# A minibinder against an HTH hxlR-type domain

The target is an HTH hxlR-type domain-containing protein from Eubacteriales.

Target sequence: MNVEDFCPIARTAELIGDVYVLLIVRDLAKGPRRFGELARSVRANSRTLSDRLRRLEVEGIVRRTAYPEIPPRVEYELTEKGRGLVSVLEAMRQYGTRWLLAGTAGGVGAGAPARGPGEGETGGAPDRG

Starting binder sequence: PPPLRERARQFLRRYFGDAPLFDRFVDIFLRQGVSSDDDDIYDAVLADDPDDPRFVGDALDALENDPDFRAFIKRLAQ

All structures and outcomes described here are computed predictions, not measurements, and real binding may differ.

## Binder helix 4 and the aromatic contact on helix 3

In the first trial, the p.Arg54Glu + p.Ala59Ile variant is predicted to bind more tightly than the starting design. Both positions lie on binder helix 4, and neither original residue has a steady partner on the target. Ile59 still has none, while Glu54 just grazes target Arg47. Replacing a positive charge with a negative one near an arginine may help, as may better packing within the binder, but the two changes are not separated. Both carry forward into the baseline, the best design so far, on which each new trial is built.

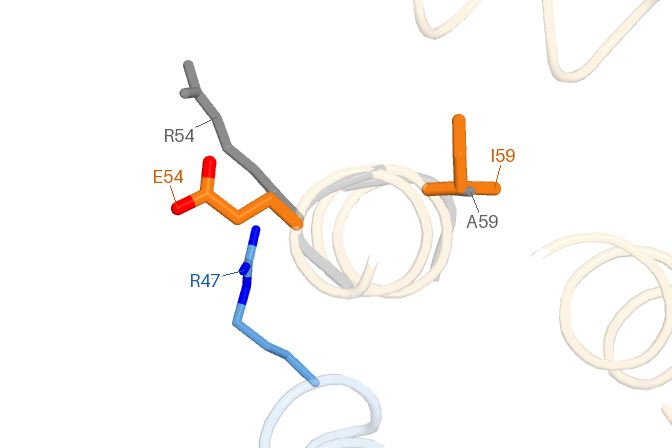
The p.Arg54Glu + p.Ala59Ile changes with target Arg47, showing old side chains in gray, new ones in orange and target residues in blue. These views use one predicted model apiece and draw its polar contacts as dashes; the text counts only contacts that most of the models share.

All told, the p.Tyr42Leu + p.Val56Ala variant is expected to bind more weakly and is dropped. On binder helix 3, Tyr42 rests against target Phe35 and Gly36, whereas leucine keeps only Phe35. Binder position 56 trades a faint contact with target Ser50 for one with Phe35. Helix 4 gains contacts with target Ser46 and Ser50, but its Asp61 leaves target Arg47 and its Glu64 leaves target Asn45. Losing the broad aromatic ring is one plausible cause.

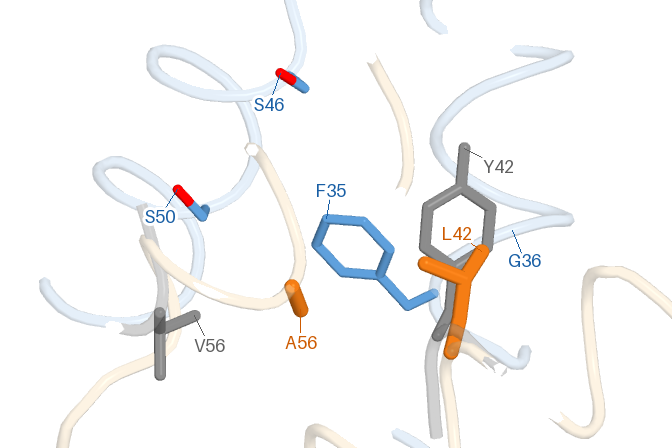
The p.Tyr42Leu + p.Val56Ala changes with target Phe35, Gly36, Ser46 and Ser50.

When p.Asp61Gln is applied, predicted binding stays about the same, and the baseline stands. Binder Asp61 lies against target Arg47 and forms a salt bridge with it; glutamine offers a hydrogen bond instead. Elsewhere, binder Asp49 gains a salt bridge to target Arg64, and binder Leu60 parts from target Ser46. A neutral polar partner may satisfy Arg47, or the new bridge may offset a loss.

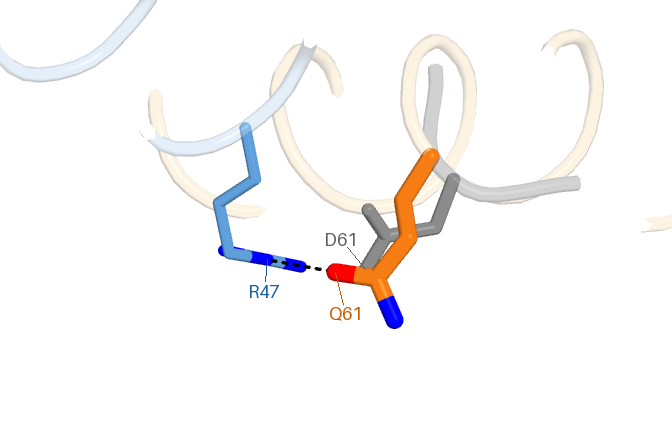
The p.Asp61Gln change beside target Arg47.

Evaluated in the model, p.Gln32Phe + p.Tyr42Glu hurts binding and is not kept. On binder helix 2, Phe32 extends the glutamine's contact with target Pro72 to Pro71. Binder Glu42, however, only skims target Phe35, Gly36 and Ser46. The binder shifts, separating its Leu60 from target Ser46 and its Asp61 from target Arg47. A carboxylate is probably a poor cover for the nonpolar patch under the tyrosine, although either change could contribute.

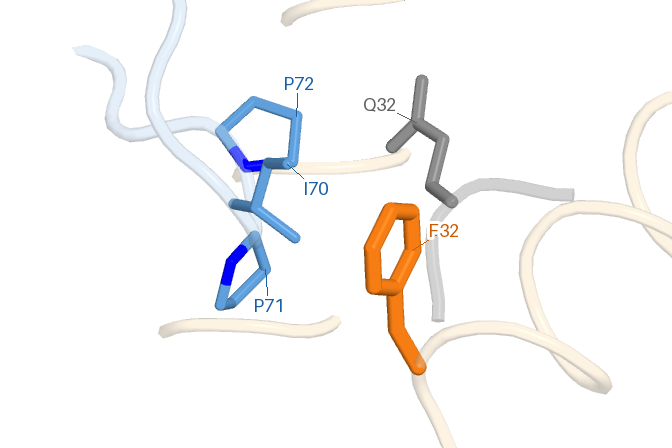
The p.Gln32Phe change with target Ile70, Pro71 and Pro72, the old binder superposed on the new pose.

## Polar contacts with the target backbone

With p.Glu64Val in place, the target is predicted to be engaged far worse than by the baseline. Binder Glu64, on helix 4, sits against target Asn45 and hydrogen-bonds to both the backbone and side chain of target Ser46. Valine's side chain cannot make such bonds, which likely explains why the variant cannot be placed reliably on the target. Glu64 stays.

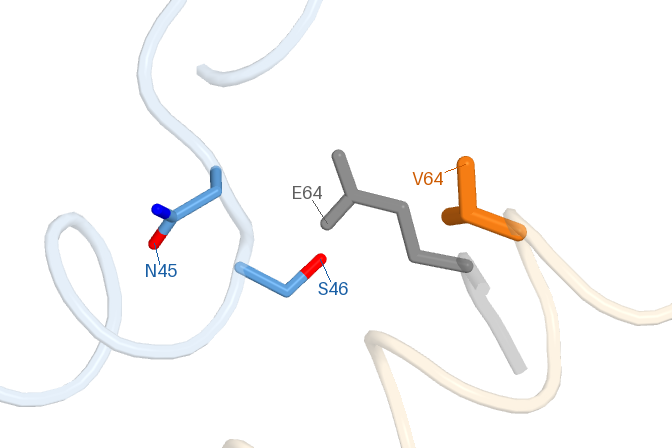
The p.Glu64Val change with target Asn45 and Ser46.

If the binder takes on p.Asp43Ile + p.Leu60Val, its engagement is expected to be severely impaired, so neither change is kept. Binder Asp43, on helix 3, forms a salt bridge with target Arg34, nestles against Arg73 and Val74, and hydrogen-bonds to the Val74 backbone. Binder Leu60 meets target Phe35 and Ser46. The variant has no dependable bound arrangement, which could reflect the missing carboxylate, the shorter nonpolar side chain at 60, or both.

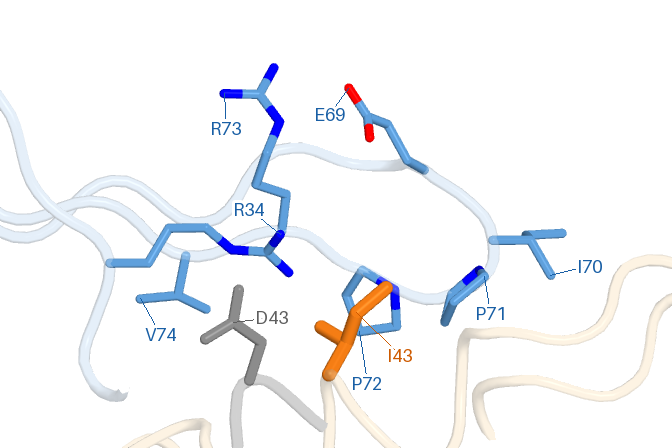
The p.Asp43Ile change with target Arg34 and Glu69 through Val74, the variant superposed on the earlier pose.

The p.Glu54Ala variant is predicted to bind about as tightly as the baseline, which retains glutamate. Either binder residue only brushes target Arg47. The negative charge therefore seems dispensable, and the first trial's gain may owe more to removing the binder's arginine or introducing Ile59.

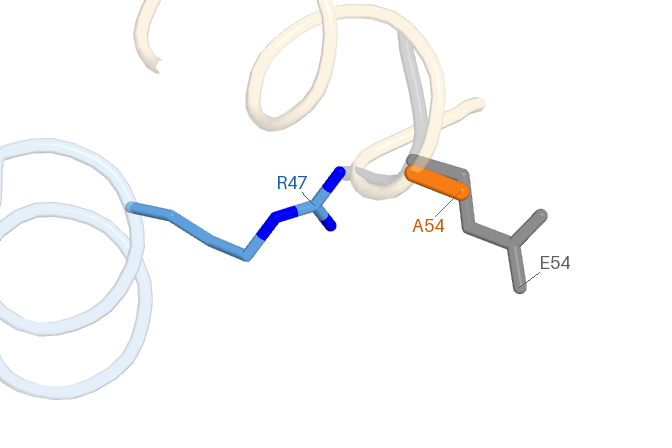
The p.Glu54Ala change near target Arg47.

Overall, the p.Asp43Ala variant binds far more weakly in the model and is discarded. Alanine lacks the group that links binder Asp43 to target Arg34 and the Val74 backbone, and no trustworthy complex emerges. This single change shows that losing Asp43 is enough for a large predicted loss, even with binder Leu60 intact.

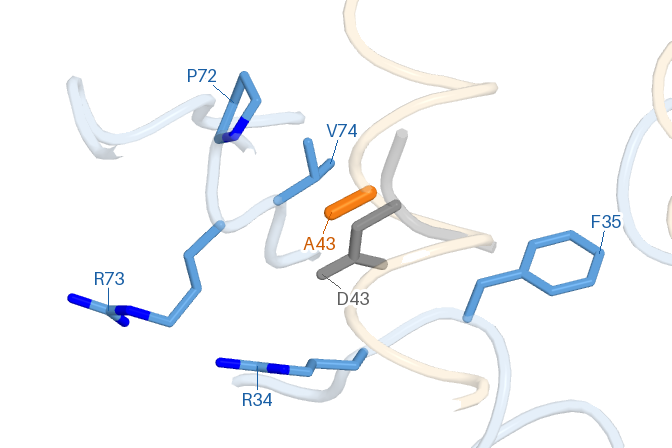
The p.Asp43Ala change with target Arg34, Phe35, Pro72, Arg73 and Val74.

## The binder's loops and nearby helix 4

When p.Ala19Asn is applied, binding is predicted to strengthen, and this variant becomes the baseline. Position 19 lies in a binder loop, where neither alanine nor asparagine touches the target consistently. The contacts do not explain the gain; an effect on loop shape is possible, since asparagine often suits turns.

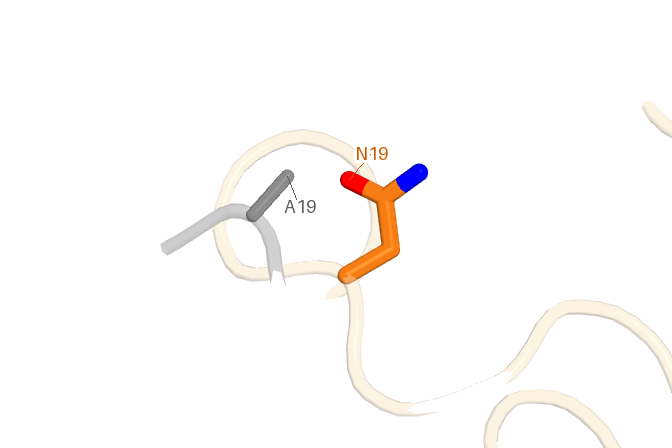
The p.Ala19Asn change, with no target residue close enough to draw.

On evaluation, p.Pro50Glu + p.Asp58Pro hurts computed binding and is set aside. The binder's loop residue Pro50 leans on target Arg64, while glutamate finds no steady partner. On helix 4, Asp58's salt bridge to target Arg47 gives way to a glancing proline contact, and binder Asp61 also loses that arginine. Binder Asp51 now approaches the like-charged target Glu57. Proline lacks a backbone amide hydrogen and may distort the helix, though its effect is not isolated.

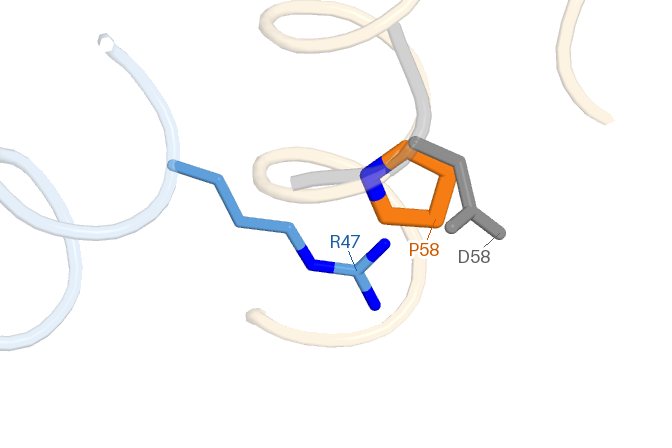
The p.Asp58Pro change beside target Arg47.

## Helix 3 and the surface around target Arg34 and Phe35

With p.Asp39Glu + p.Asp43Tyr in place, modelled engagement is far worse, and the baseline is unchanged. The binder's Asp39 and Asp43 form salt bridges with target Arg40 and Arg34, respectively, but the variant's position on the target is too uncertain to assign contacts. Given the alanine result, losing Asp43 could suffice, so little can be concluded about Glu39.

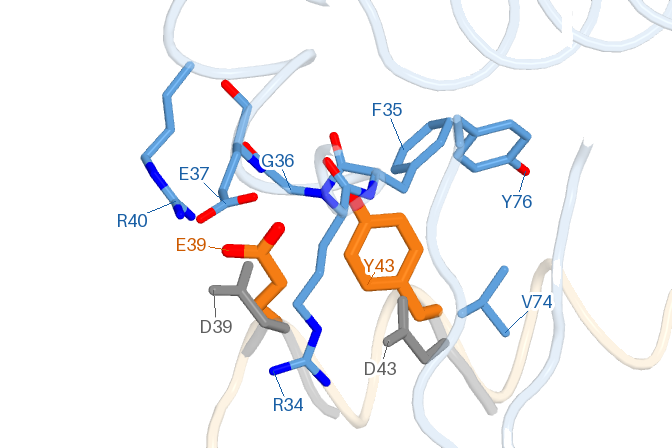
The p.Asp39Glu + p.Asp43Tyr changes with target residues including Arg34, Arg40 and Val74, the variant superposed on the earlier pose.

If the binder takes on p.Asp40Gln + p.Asp43Glu, its engagement is expected to be impaired, and both aspartates stay. Binder Gln40 keeps the contact with target Pro71 but loses the salt bridge to Arg34. Binder Glu43 preserves the bonds to target Arg34 and the Val74 backbone, though it no longer lies against Arg73. Binder Tyr42 also loses target Gly36, and binder Leu60 loses Phe35. Keeping a carboxylate at 43 may explain why the loss is milder than in the variants with alanine, isoleucine or tyrosine there.

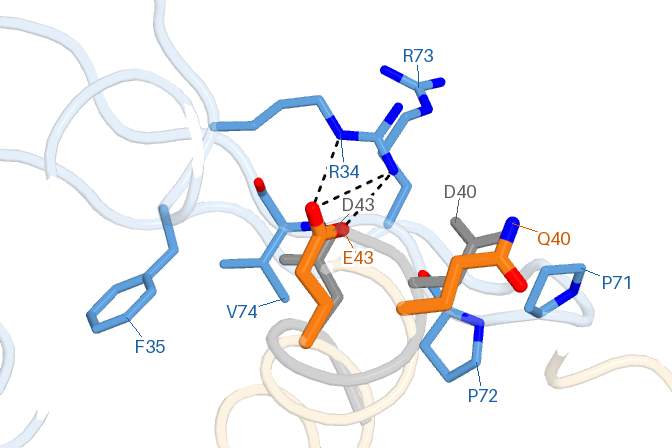
The p.Asp40Gln + p.Asp43Glu changes with target Arg34, Phe35 and Pro71 through Val74.

The p.Tyr42Arg + p.Ala47Val variant is predicted to bind far less tightly and is dropped. In the baseline, binder Tyr42 covers target Phe35 and Gly36, and the small binder loop residue Ala47 fits against target Pro72. The variant yields no convincing placement. Added positive charge near an arginine-rich surface, or added bulk in the loop, could be responsible.

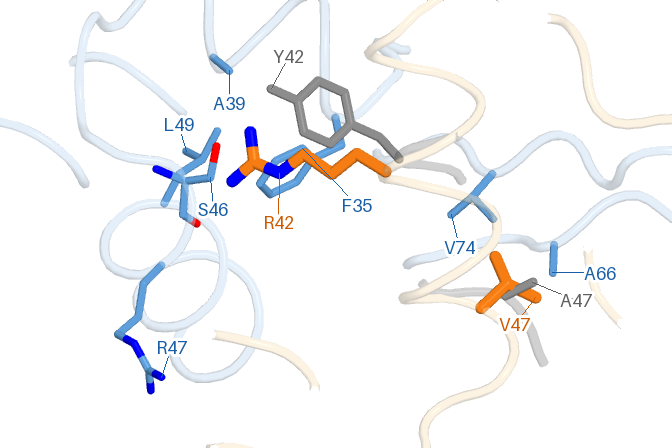
The p.Tyr42Arg + p.Ala47Val changes with target residues including Phe35, Ser46 and Val74, the variant superposed on the earlier pose.

All told, p.Tyr42Arg alone is expected to bind far more weakly, so tyrosine remains. Binder Arg42 still touches target Phe35, but loses Gly36 and brings its charge near target Arg40. Binder Leu60 also leaves target Ser46. The large loss thus needs no help from Val47, and probably combines repulsion with poorer coverage of the patch.

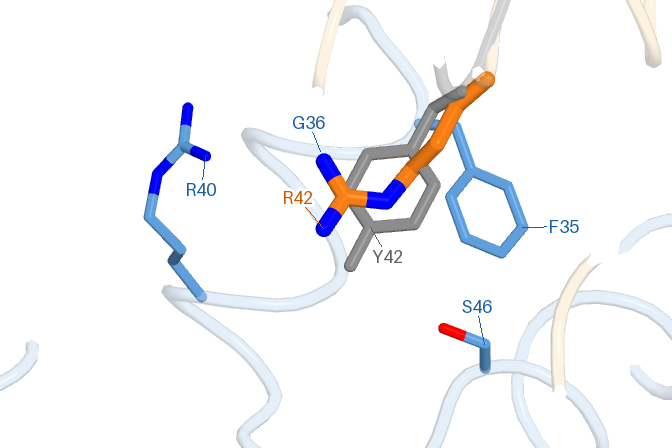
The p.Tyr42Arg change with target Phe35, Gly36, Arg40 and Ser46.

When p.Asp40Tyr + p.Leu46Val is applied, predicted binding weakens, and the baseline stands. Binder Val46 retains leucine's contacts with target Phe35 and Val74, along with its backbone hydrogen bond to Arg64. Binder Ala47 exchanges its contact with target Pro72 for a backbone hydrogen bond to Arg64. Binder Tyr40 still meets target Pro71 but forfeits the salt bridge to Arg34, a plausible though unproven cause.

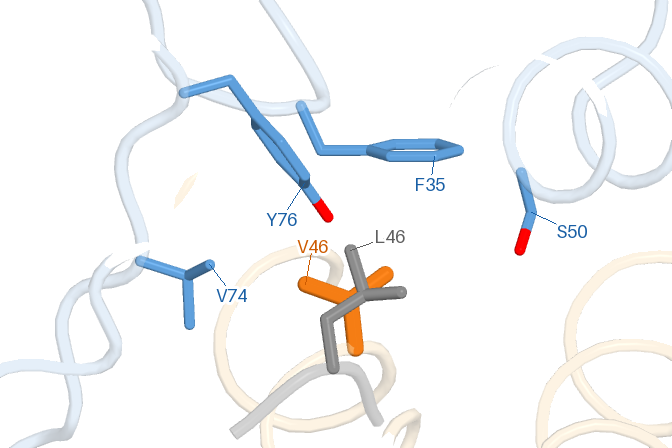
The p.Leu46Val change with target Phe35, Ser50, Val74 and Tyr76.

## Around the target's arginines

In the model, p.Pro50Asp neither helps nor hurts binding appreciably, and it is not adopted. Binder Pro50's contact with target Arg64 disappears, and aspartate makes no lasting replacement. That contact appears expendable, which points toward Pro58 as the likelier problem in the earlier paired trial.

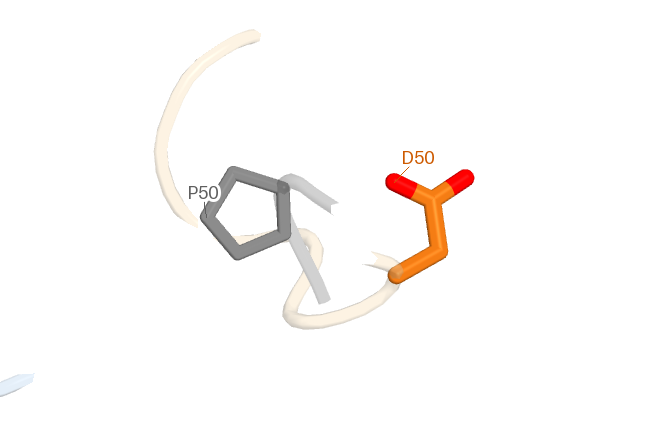
The p.Pro50Asp change, with the old binder superposed on the new pose and no target residue close enough to draw.

With p.Asp40Glu + p.Glu54Trp in place, predicted engagement is far worse, and neither change is retained. Binder Glu40 touches target Pro71 but misses the salt bridge to Arg34 despite keeping its charge. Binder Trp54 settles against target Arg47, which glutamate only grazed, while binder Asp61 loses its hold on that arginine. The longer acid may fit poorly, and tryptophan may crowd out a better partner; their shares are unknown.

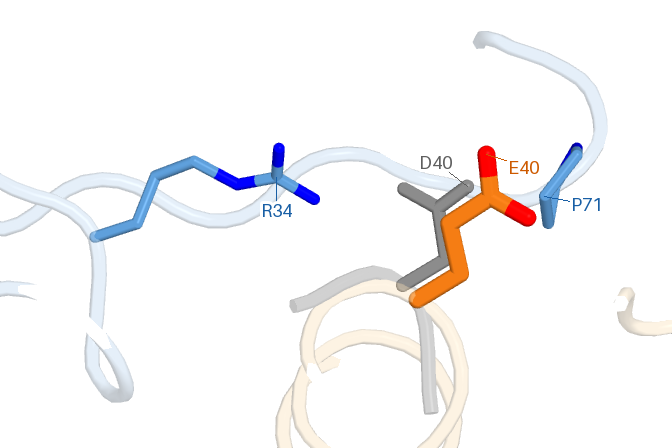
The p.Asp40Glu change with target Arg34 and Pro71.

If the binder takes on p.Asp61Ala, its engagement is expected to suffer, so Asp61 stays. The salt bridge and close contact with target Arg47 shrink to a faint touch, and binder Gln32 loses target Pro72. Since glutamine is tolerated here, the position seems to need a polar side chain that reaches the arginine more than it needs a charge.

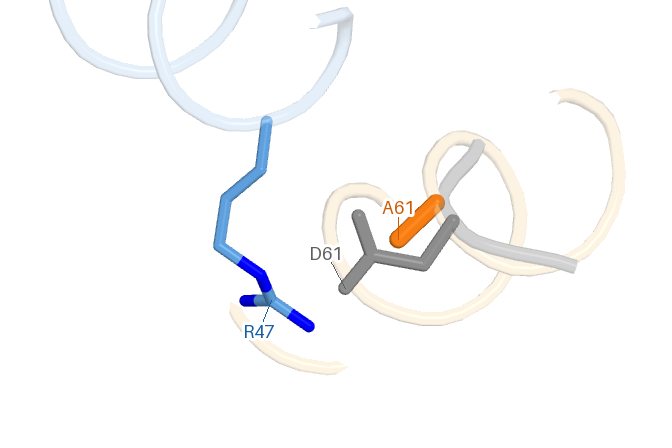
The p.Asp61Ala change beside target Arg47.

The p.Gly57Asp variant is predicted to bind about as tightly as the baseline and is not carried forward. On binder helix 4, Gly57 scarcely reaches target Arg47. Aspartate lies against it, hydrogen-bonds to target Ser50 and forms a salt bridge with target Arg54. Meanwhile, binder Asp61 loses its salt bridge to Arg47, and binder Leu60 leaves target Ser46, so gains and losses may cancel.

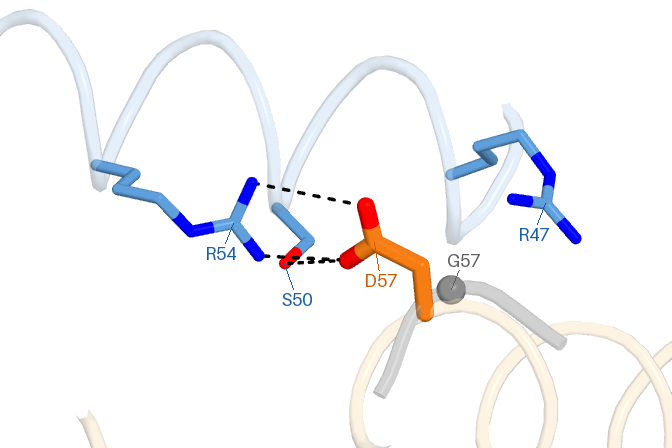
The p.Gly57Asp change with target Arg47, Ser50 and Arg54.

## The interface as a whole

The best design carries p.Ala19Asn + p.Arg54Glu + p.Ala59Ile. It is predicted to bind far better than the starting design, with moderate confidence in the modelled interface. None of these changes makes a firm target contact, so their benefit is presumably indirect.

Final binder sequence: PPPLRERARQFLRRYFGDNPLFDRFVDIFLRQGVSSDDDDIYDAVLADDPDDPEFVGDILDALENDPDFRAFIKRLAQ

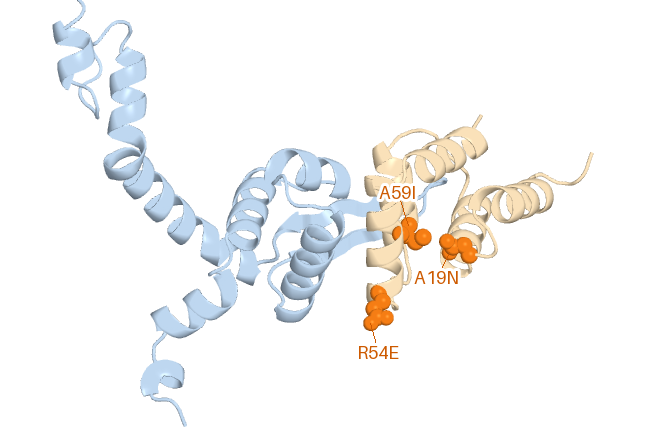
The final complex, with the target in pale blue, the binder in pale orange and side chains that differ from the start as orange spheres.

The predictions favor a binder that presents well-placed acids to the target's arginines and backbone, around a nonpolar contact with target Phe35. The clearest requirements are binder Asp43 for target Arg34 and the Val74 backbone, binder Glu64 for target Ser46, and the aromatic binder Tyr42 for target Phe35 and Gly36. Binder position 61 needs a polar partner for target Arg47, with aspartate and glutamine both serving. Paired changes suggest, less firmly, keeping the binder's short Asp40 near target Arg34 and its Leu46 and Leu60 against target Phe35.

Binder positions 50, 54 and 57 allow some variation, although extra contacts need not improve predicted binding. The predictions disfavor nonpolar replacements at binder positions 43, 61 and 64, a charged side chain at 42, and probably proline within helix 4. Even lengthening aspartate to glutamate on helix 3 deserves caution, because this target appears to respond to where a charge sits as well as to its sign.